Reading a minibinder interface on a truncated hemoglobin

A tyrosine on a loop stands out in this mostly helical site, with a run of glycine and prolines just beyond it. It belongs to the target, a group 1 truncated hemoglobin from Halomonadaceae.

Target sequence: MHVHRYATPLLLALWLTGCAAQDATQPSLYTRLGGMSTIDNVVENMLYRVADDPEVVVFFANTNIDHFAEAFATQLCDISDGPCQYDGPPMDRAHQHMGINDAHFNRVVEYLADAMEEEGVPLAEQNELLGRLAPLYEDIMRRQ

Starting binder, 64 residues: SNSTALYLLAIFFLYDMFFYGGVSFETIEKEIFRLIEDAREKGEEEGLRMLENFYEFIKEEAAQ

That tyrosine is the target's Tyr86. The binder lays its first helix across the site, with its second and third helices touching the edges. Every structure here is computed, and every rise, fall or tie is an estimate rather than a measurement. Each trial mutates the best binder so far, called the reference.

Trial 1. Problem: What follows from changing phenylalanine 19 to arginine? Solution: Predicted affinity decreases. Phe19, on the binder's first helix, rests against Gly88 and Pro89 of the target's loop, and the variant has no reliable pose. A flat ring probably suits the proline better than a flexible, charged chain does.

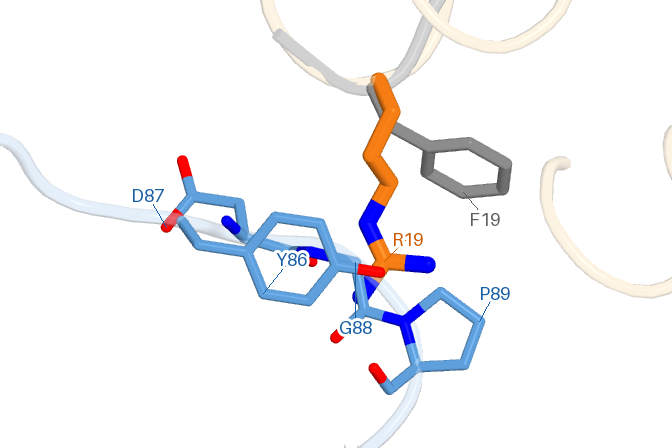
Phenylalanine 19 to arginine, overlaid on the earlier pose near Tyr86 and Pro89, with the old side chain gray, the new one orange and target residues blue. Each close-up shows one of several predicted models, with close polar atoms joined by dashes; the discussion ignores those that don't recur across predictions.

Trial 2. Problem: What if we change tyrosine 7 to methionine, glutamate 46 to threonine and methionine 50 to histidine? Solution: Predicted affinity decreases. In the reference, Tyr7 lies against target Phe59, Glu46 grazes target His104, and Met50 meets target Gln144. The variant cannot be placed with confidence, and no single mutation can be blamed.

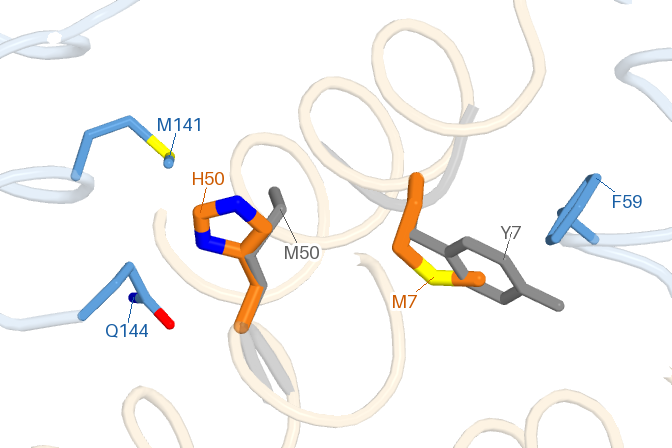
Methionine 50 to histidine and tyrosine 7 to methionine, overlaid on the earlier pose near target Phe59, Met141 and Gln144.

Trial 3. Problem: How does the binder respond to alanine 5 to histidine, leucine 6 to phenylalanine and glutamate 61 to valine? Solution: Predicted affinity is about unchanged. Phe6 keeps leucine's target partners, Glu55, Val56 and Phe59, and adds Val58, while Val61 settles on target Pro89. However, position 5 gives up its packing on target His104, and binder Tyr7 and Arg34 lose their contacts with Phe59. Gains and losses may cancel.

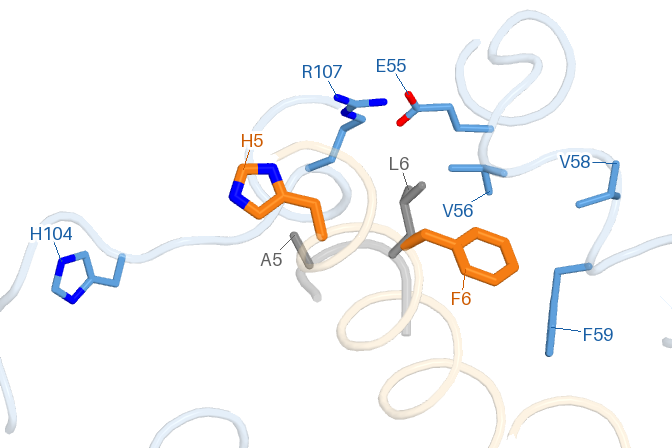
Leucine 6 to phenylalanine and alanine 5 to histidine, with target Val56, Phe59, His104 and Arg107.

Trial 4. Problem: What is the effect of threonine 4 to serine? Solution: Predicted affinity holds roughly level. Thr4 leans on target His104, whereas serine, a methyl group smaller, makes no lasting contact. This touch near the start of the helix seems to contribute little.

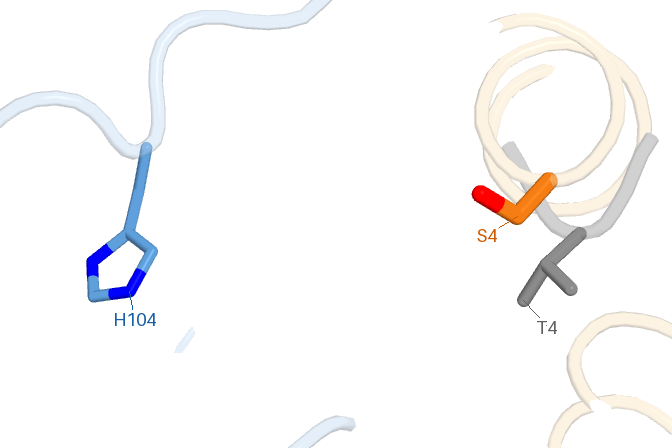
Threonine 4 to serine, beside target His104.

Trial 5. Problem: What comes of alanine 10 to serine together with tyrosine 15 to glutamine? Solution: The pair decreases predicted affinity. Ala10 sits against target Phe60, while Tyr15 hydrogen-bonds to target Tyr86 and contacts Ile140. The variant's pose is uncertain. Either a hydroxyl beside Phe60 or the loss of the tyrosine ring could be responsible.

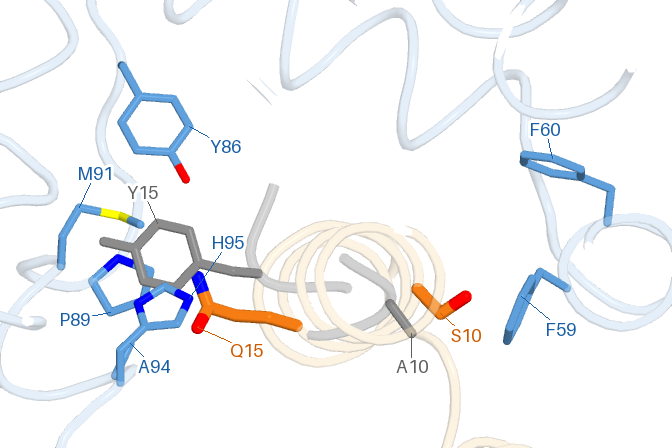
Tyrosine 15 to glutamine and alanine 10 to serine, with target Phe60, Tyr86 and Met91.

Trial 6. Problem: How does phenylalanine 19 to glutamate fare? Solution: Predicted affinity decreases. The ring that covers target Gly88 and Pro89 is gone, and no dependable pose emerges. Since opposite charges both do poorly here, the likelier cause is lost nonpolar packing rather than the sign of the charge.

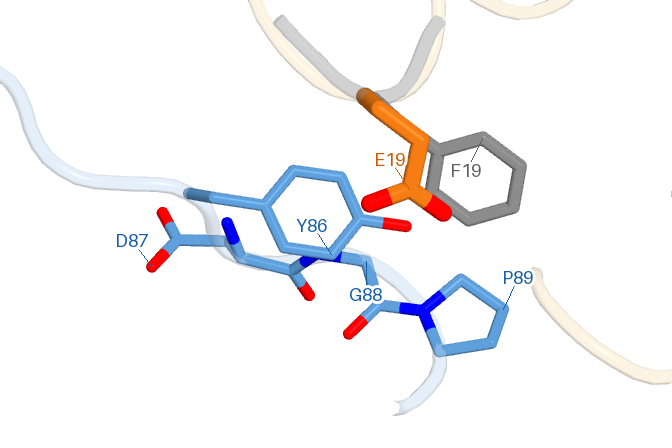
Phenylalanine 19 to glutamate, overlaid on the earlier pose near target Tyr86, Gly88 and Pro89.

Trial 7. Problem: What does methionine 50 to arginine do? Solution: It decreases predicted affinity. Met50, on the binder's third helix, touches Gln144 at the target's C-terminus, and the arginine variant has no clear placement. A charge may be awkward here, though that one contact does not explain the result.

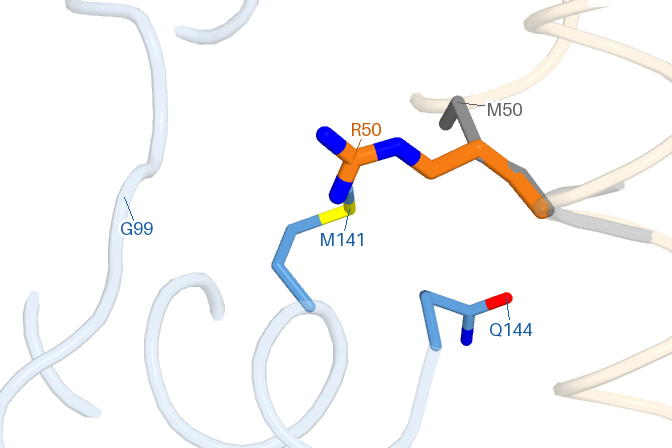
Methionine 50 to arginine, overlaid on the earlier pose near target Met141 and Gln144.

Trial 8. Problem: What if we combine alanine 5 to aspartate with leucine 8 to phenylalanine? Solution: Predicted affinity increases, and this variant becomes the reference. Phe8 retains leucine's contacts with target His104 and Met141 and also reaches Phe105 and Val108, plausibly filling a hydrophobic hollow more completely. Asp5 only brushes target Ala103, His104 and Arg107, though its charge complements the arginine. Neither mutation is tested alone, so the credit is shared.

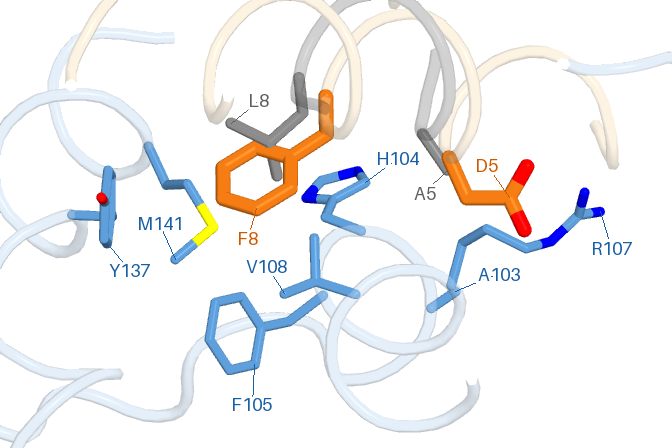
Leucine 8 to phenylalanine and alanine 5 to aspartate, with target His104, Phe105, Arg107, Val108 and Met141.

Trial 9. Problem: What happens with glutamate 60 to alanine? Solution: Predicted affinity stays about the same, so the reference stands. Glu60 forms a salt bridge with target Arg143, and alanine holds no contact. Ion pairs at an interface's rim often add little, because water competes for both charges, and that may apply here.

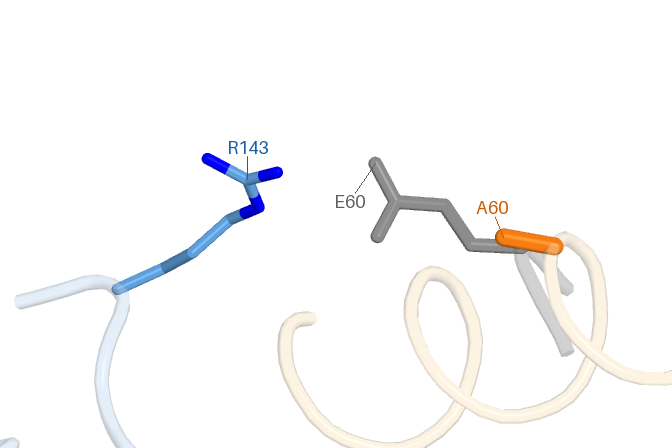
Glutamate 60 to alanine, beside target Arg143.

Trial 10. Problem: Where do phenylalanine 8 to asparagine and glutamate 31 to asparagine lead? Solution: To a decrease in predicted affinity. Asn8 touches target Ile100 and His104 but gives up Phe105, Val108 and Met141, and binder Leu9 and Ala10 come away from target Phe60. Position 31 only skims the target either way, so the small polar amide at position 8 is the likelier cause.

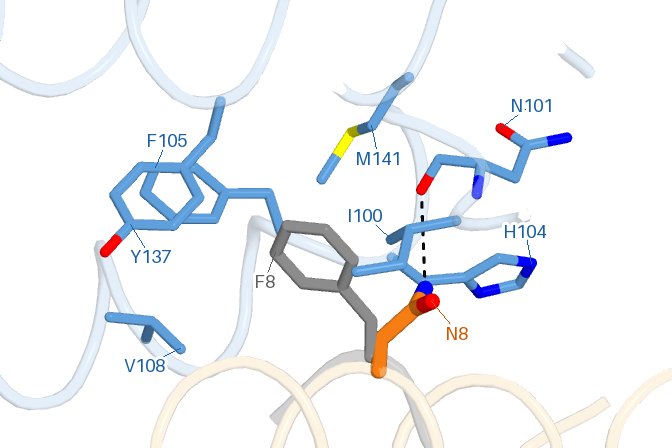
Phenylalanine 8 to asparagine, with target Ile100, His104, Phe105, Val108 and Met141.

Trial 11. Problem: What should we expect from aspartate 16 to alanine? Solution: Predicted affinity increases, and Ala16 is carried into the new reference. Asp16 hydrogen-bonds to target Gln75 and Tyr137 while pressed against Phe68. Alanine forfeits those bonds but nestles against target Phe68, Ala71 and Phe72, and the backbone of binder Gly21 gains a hydrogen bond to target His67. The aspartate's bonds probably do not repay the cost of stripping water from a charge among aromatic rings.

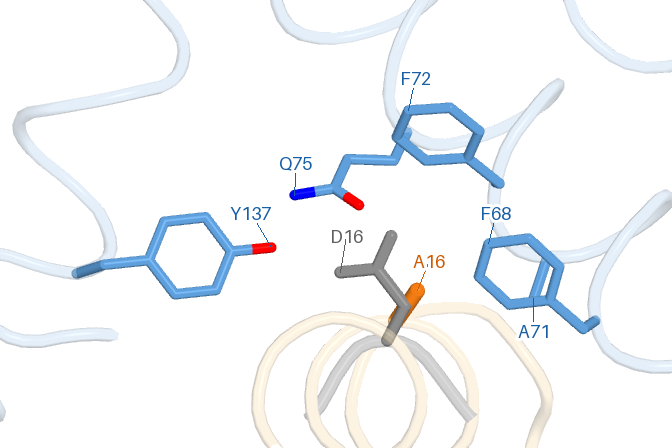
Aspartate 16 to alanine, with target Phe68, Ala71, Phe72, Gln75 and Tyr137.

Trial 12. Problem: How does leucine 9 to aspartate, paired with phenylalanine 13 to leucine, turn out? Solution: Predicted affinity decreases sharply. Leu9 contacts target Val56 and Phe60, Phe13 contacts target Phe60 and Phe68, and the variant has no trustworthy pose. Leu13 is at least still hydrophobic, so suspicion falls on the carboxylate at position 9, although the two are not separated.

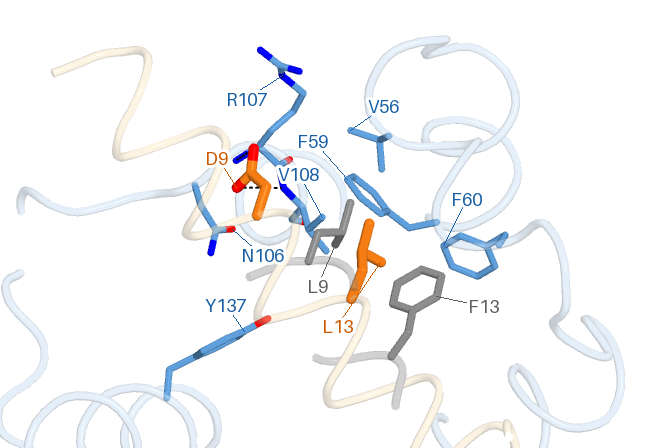
Leucine 9 to aspartate and phenylalanine 13 to leucine, with target Val56, Phe60 and Val108.

Trial 13. Problem: What results from aspartate 5 to glutamate plus phenylalanine 19 to lysine? Solution: Predicted affinity decreases. Glu5 turns a simple contact with target Arg107 into a salt bridge. Lys19 stays against target Tyr86 and adds a backbone hydrogen bond to it, but loses Met91, while binder Ala16 leaves target Phe72. The new polar bonds apparently cannot make up for the lost packing.

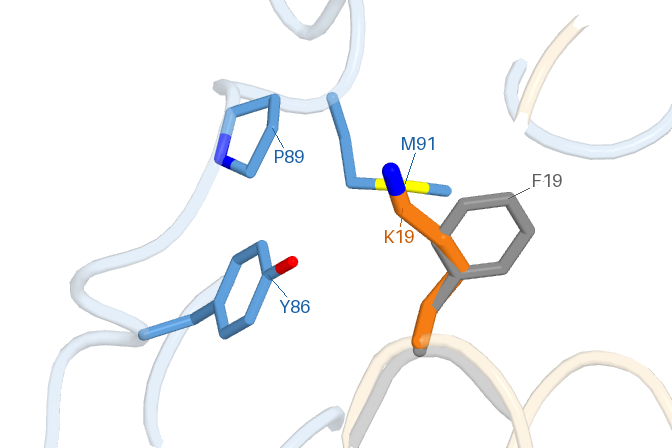
Phenylalanine 19 to lysine, with target Tyr86, Pro89 and Met91.

Trial 14. Problem: What about aspartate 5 to methionine, tyrosine 15 to lysine and methionine 50 to tyrosine? Solution: The decrease in predicted affinity is large. In the reference, Asp5 meets target Arg107, Tyr15 lies on target Leu136 and Tyr137, and Met50 touches target His104. The variant's position is unresolved. Lysine seems ill suited to those nonpolar neighbors, but any of the three mutations could contribute.

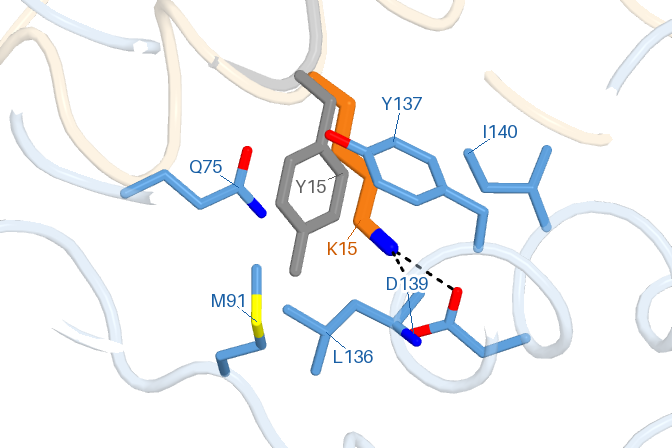
Tyrosine 15 to lysine, with target Leu136, Tyr137 and Ile140.

Trial 15. Problem: What do threonine 4 to serine, phenylalanine 13 to isoleucine and arginine 34 to leucine do together? Solution: They increase predicted affinity, and all three enter the reference. Ile13 keeps the contacts with target Phe60 and Phe68, Ser4 loosens from target His104, and Leu34 drops a faint touch on target Phe59. Binder Met17 and Asn53 gain packing on target His67 and Ile140, respectively. A smaller residue at 13 might let the helix seat better, but the contacts do not establish which mutation helps.

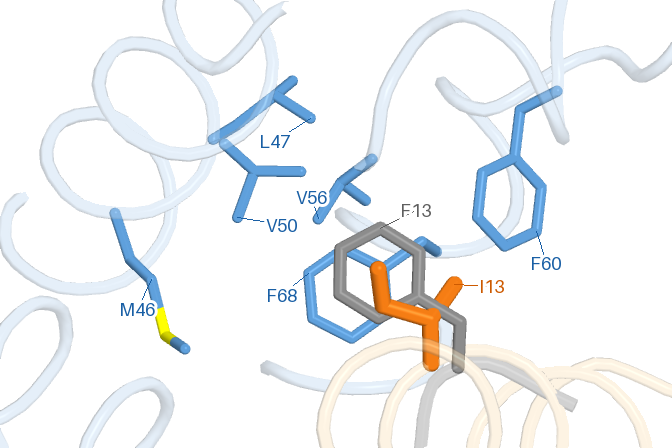
Phenylalanine 13 to isoleucine, with target Val50, Val56, Phe60 and Phe68.

Trial 16. Problem: What is the outcome of tyrosine 20 to tryptophan, glutamate 31 to lysine and glutamate 61 to aspartate? Solution: Predicted affinity decreases steeply. Tyr20 fits among target Ala71, Thr74, Gln75, Tyr86 and Met91, hydrogen-bonding to Asp78 and Arg93. Glu31 hydrogen-bonds to target Thr63, and Glu61 grazes target Pro89 and Pro90. No convincing pose remains. Tryptophan is bulkier and lacks the hydroxyl, which makes it a plausible cause, though the charge reversal at 31 may also matter.

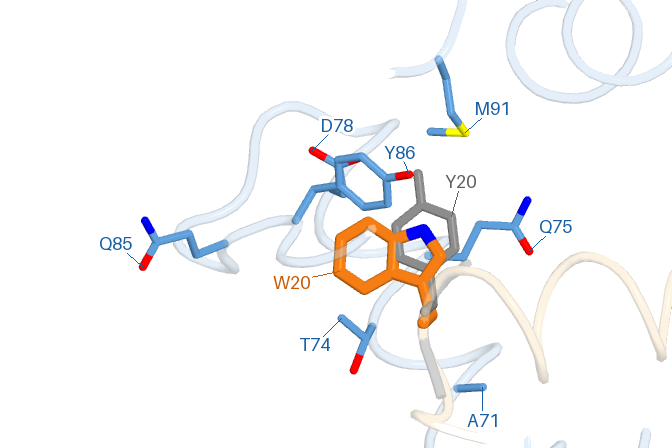
Tyrosine 20 to tryptophan, overlaid on the earlier pose near target Gln75, Asp78 and Tyr86.

Trial 17. Problem: What does phenylalanine 19 to arginine do in the present reference? Solution: Predicted affinity decreases by a wide margin. Phe19 now contacts target Tyr86, Pro89 and Met91, of which arginine keeps only Tyr86. Binder Ala16 also loses target Phe72, and binder Asn53 loses target Ile140. The ring therefore appears to steady the interface well beyond its own neighbors.

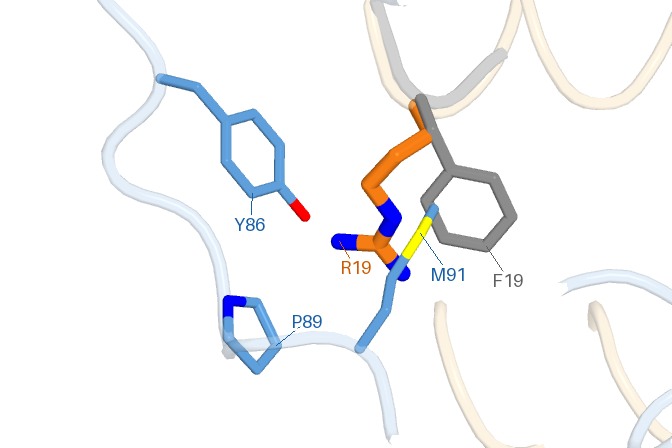
Phenylalanine 19 to arginine, with target Tyr86, Pro89 and Met91.

Trial 18. Problem: How do isoleucine 13 to methionine and asparagine 53 to glutamine compare with the reference? Solution: Predicted affinity decreases greatly. Met13 still touches target Phe60 and Phe68, but Gln53 only brushes target Ile140, losing asparagine's packing and its hydrogen bond to that backbone. Binder Leu9 and Ala16 also part from target Val108 and Phe72. Either longer side chain could be disturbing a close fit.

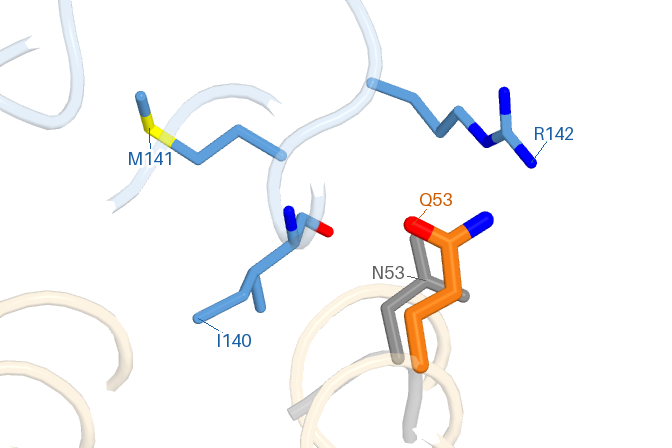
Asparagine 53 to glutamine, with target Ile140, Met141 and Arg142.

The best design is the reference from trial 15, which carries Ser4, Asp5, Phe8, Ile13, Ala16 and Leu34. Its predicted affinity is far above that of the start, and its interface is modelled with confidence.

Final binder: SNSSDLYFLAIFILYAMFFYGGVSFETIEKEIFLLIEDAREKGEEEGLRMLENFYEFIKEEAAQ

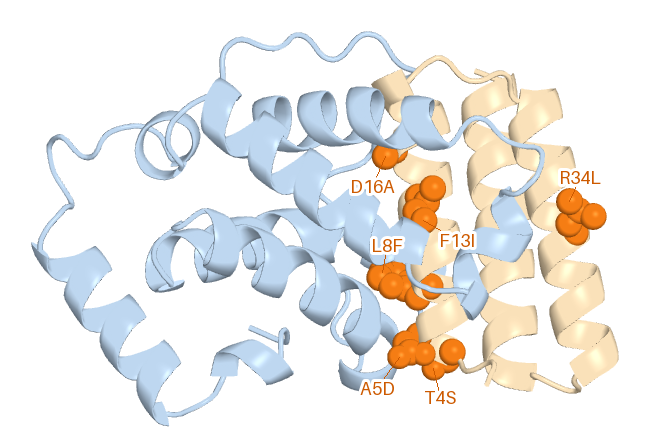
The final complex, with the target pale blue, the binder pale orange and side chains that differ from the start as orange spheres.

What does this target want? The predictions favor a largely hydrophobic face on the binder's first helix. That means an aromatic ring at 8 against target Phe105, Val108 and Met141, nonpolar residues at 9 and 13 near target Val56, Phe60 and Phe68, a small uncharged residue at 16 beside target Phe72, and phenylalanine at 19 against target Tyr86, Pro89 and Met91. Binder Tyr15 and Met50 look worth keeping, as does Phe12, which is deeply packed but never varied.

The favored design has polar contacts from binder Asp5 to target Arg107, Tyr20 to target Asp78 and Arg93, and Asn53 to the backbone of target Ile140, though none is tested in isolation. Binder positions 4 and 60 tolerate smaller side chains. The predictions argue against a charge at 19, aspartate at 16 and arginine at 50, and, less directly, against polar residues at 8 and 9 or extra bulk at 20 and 53.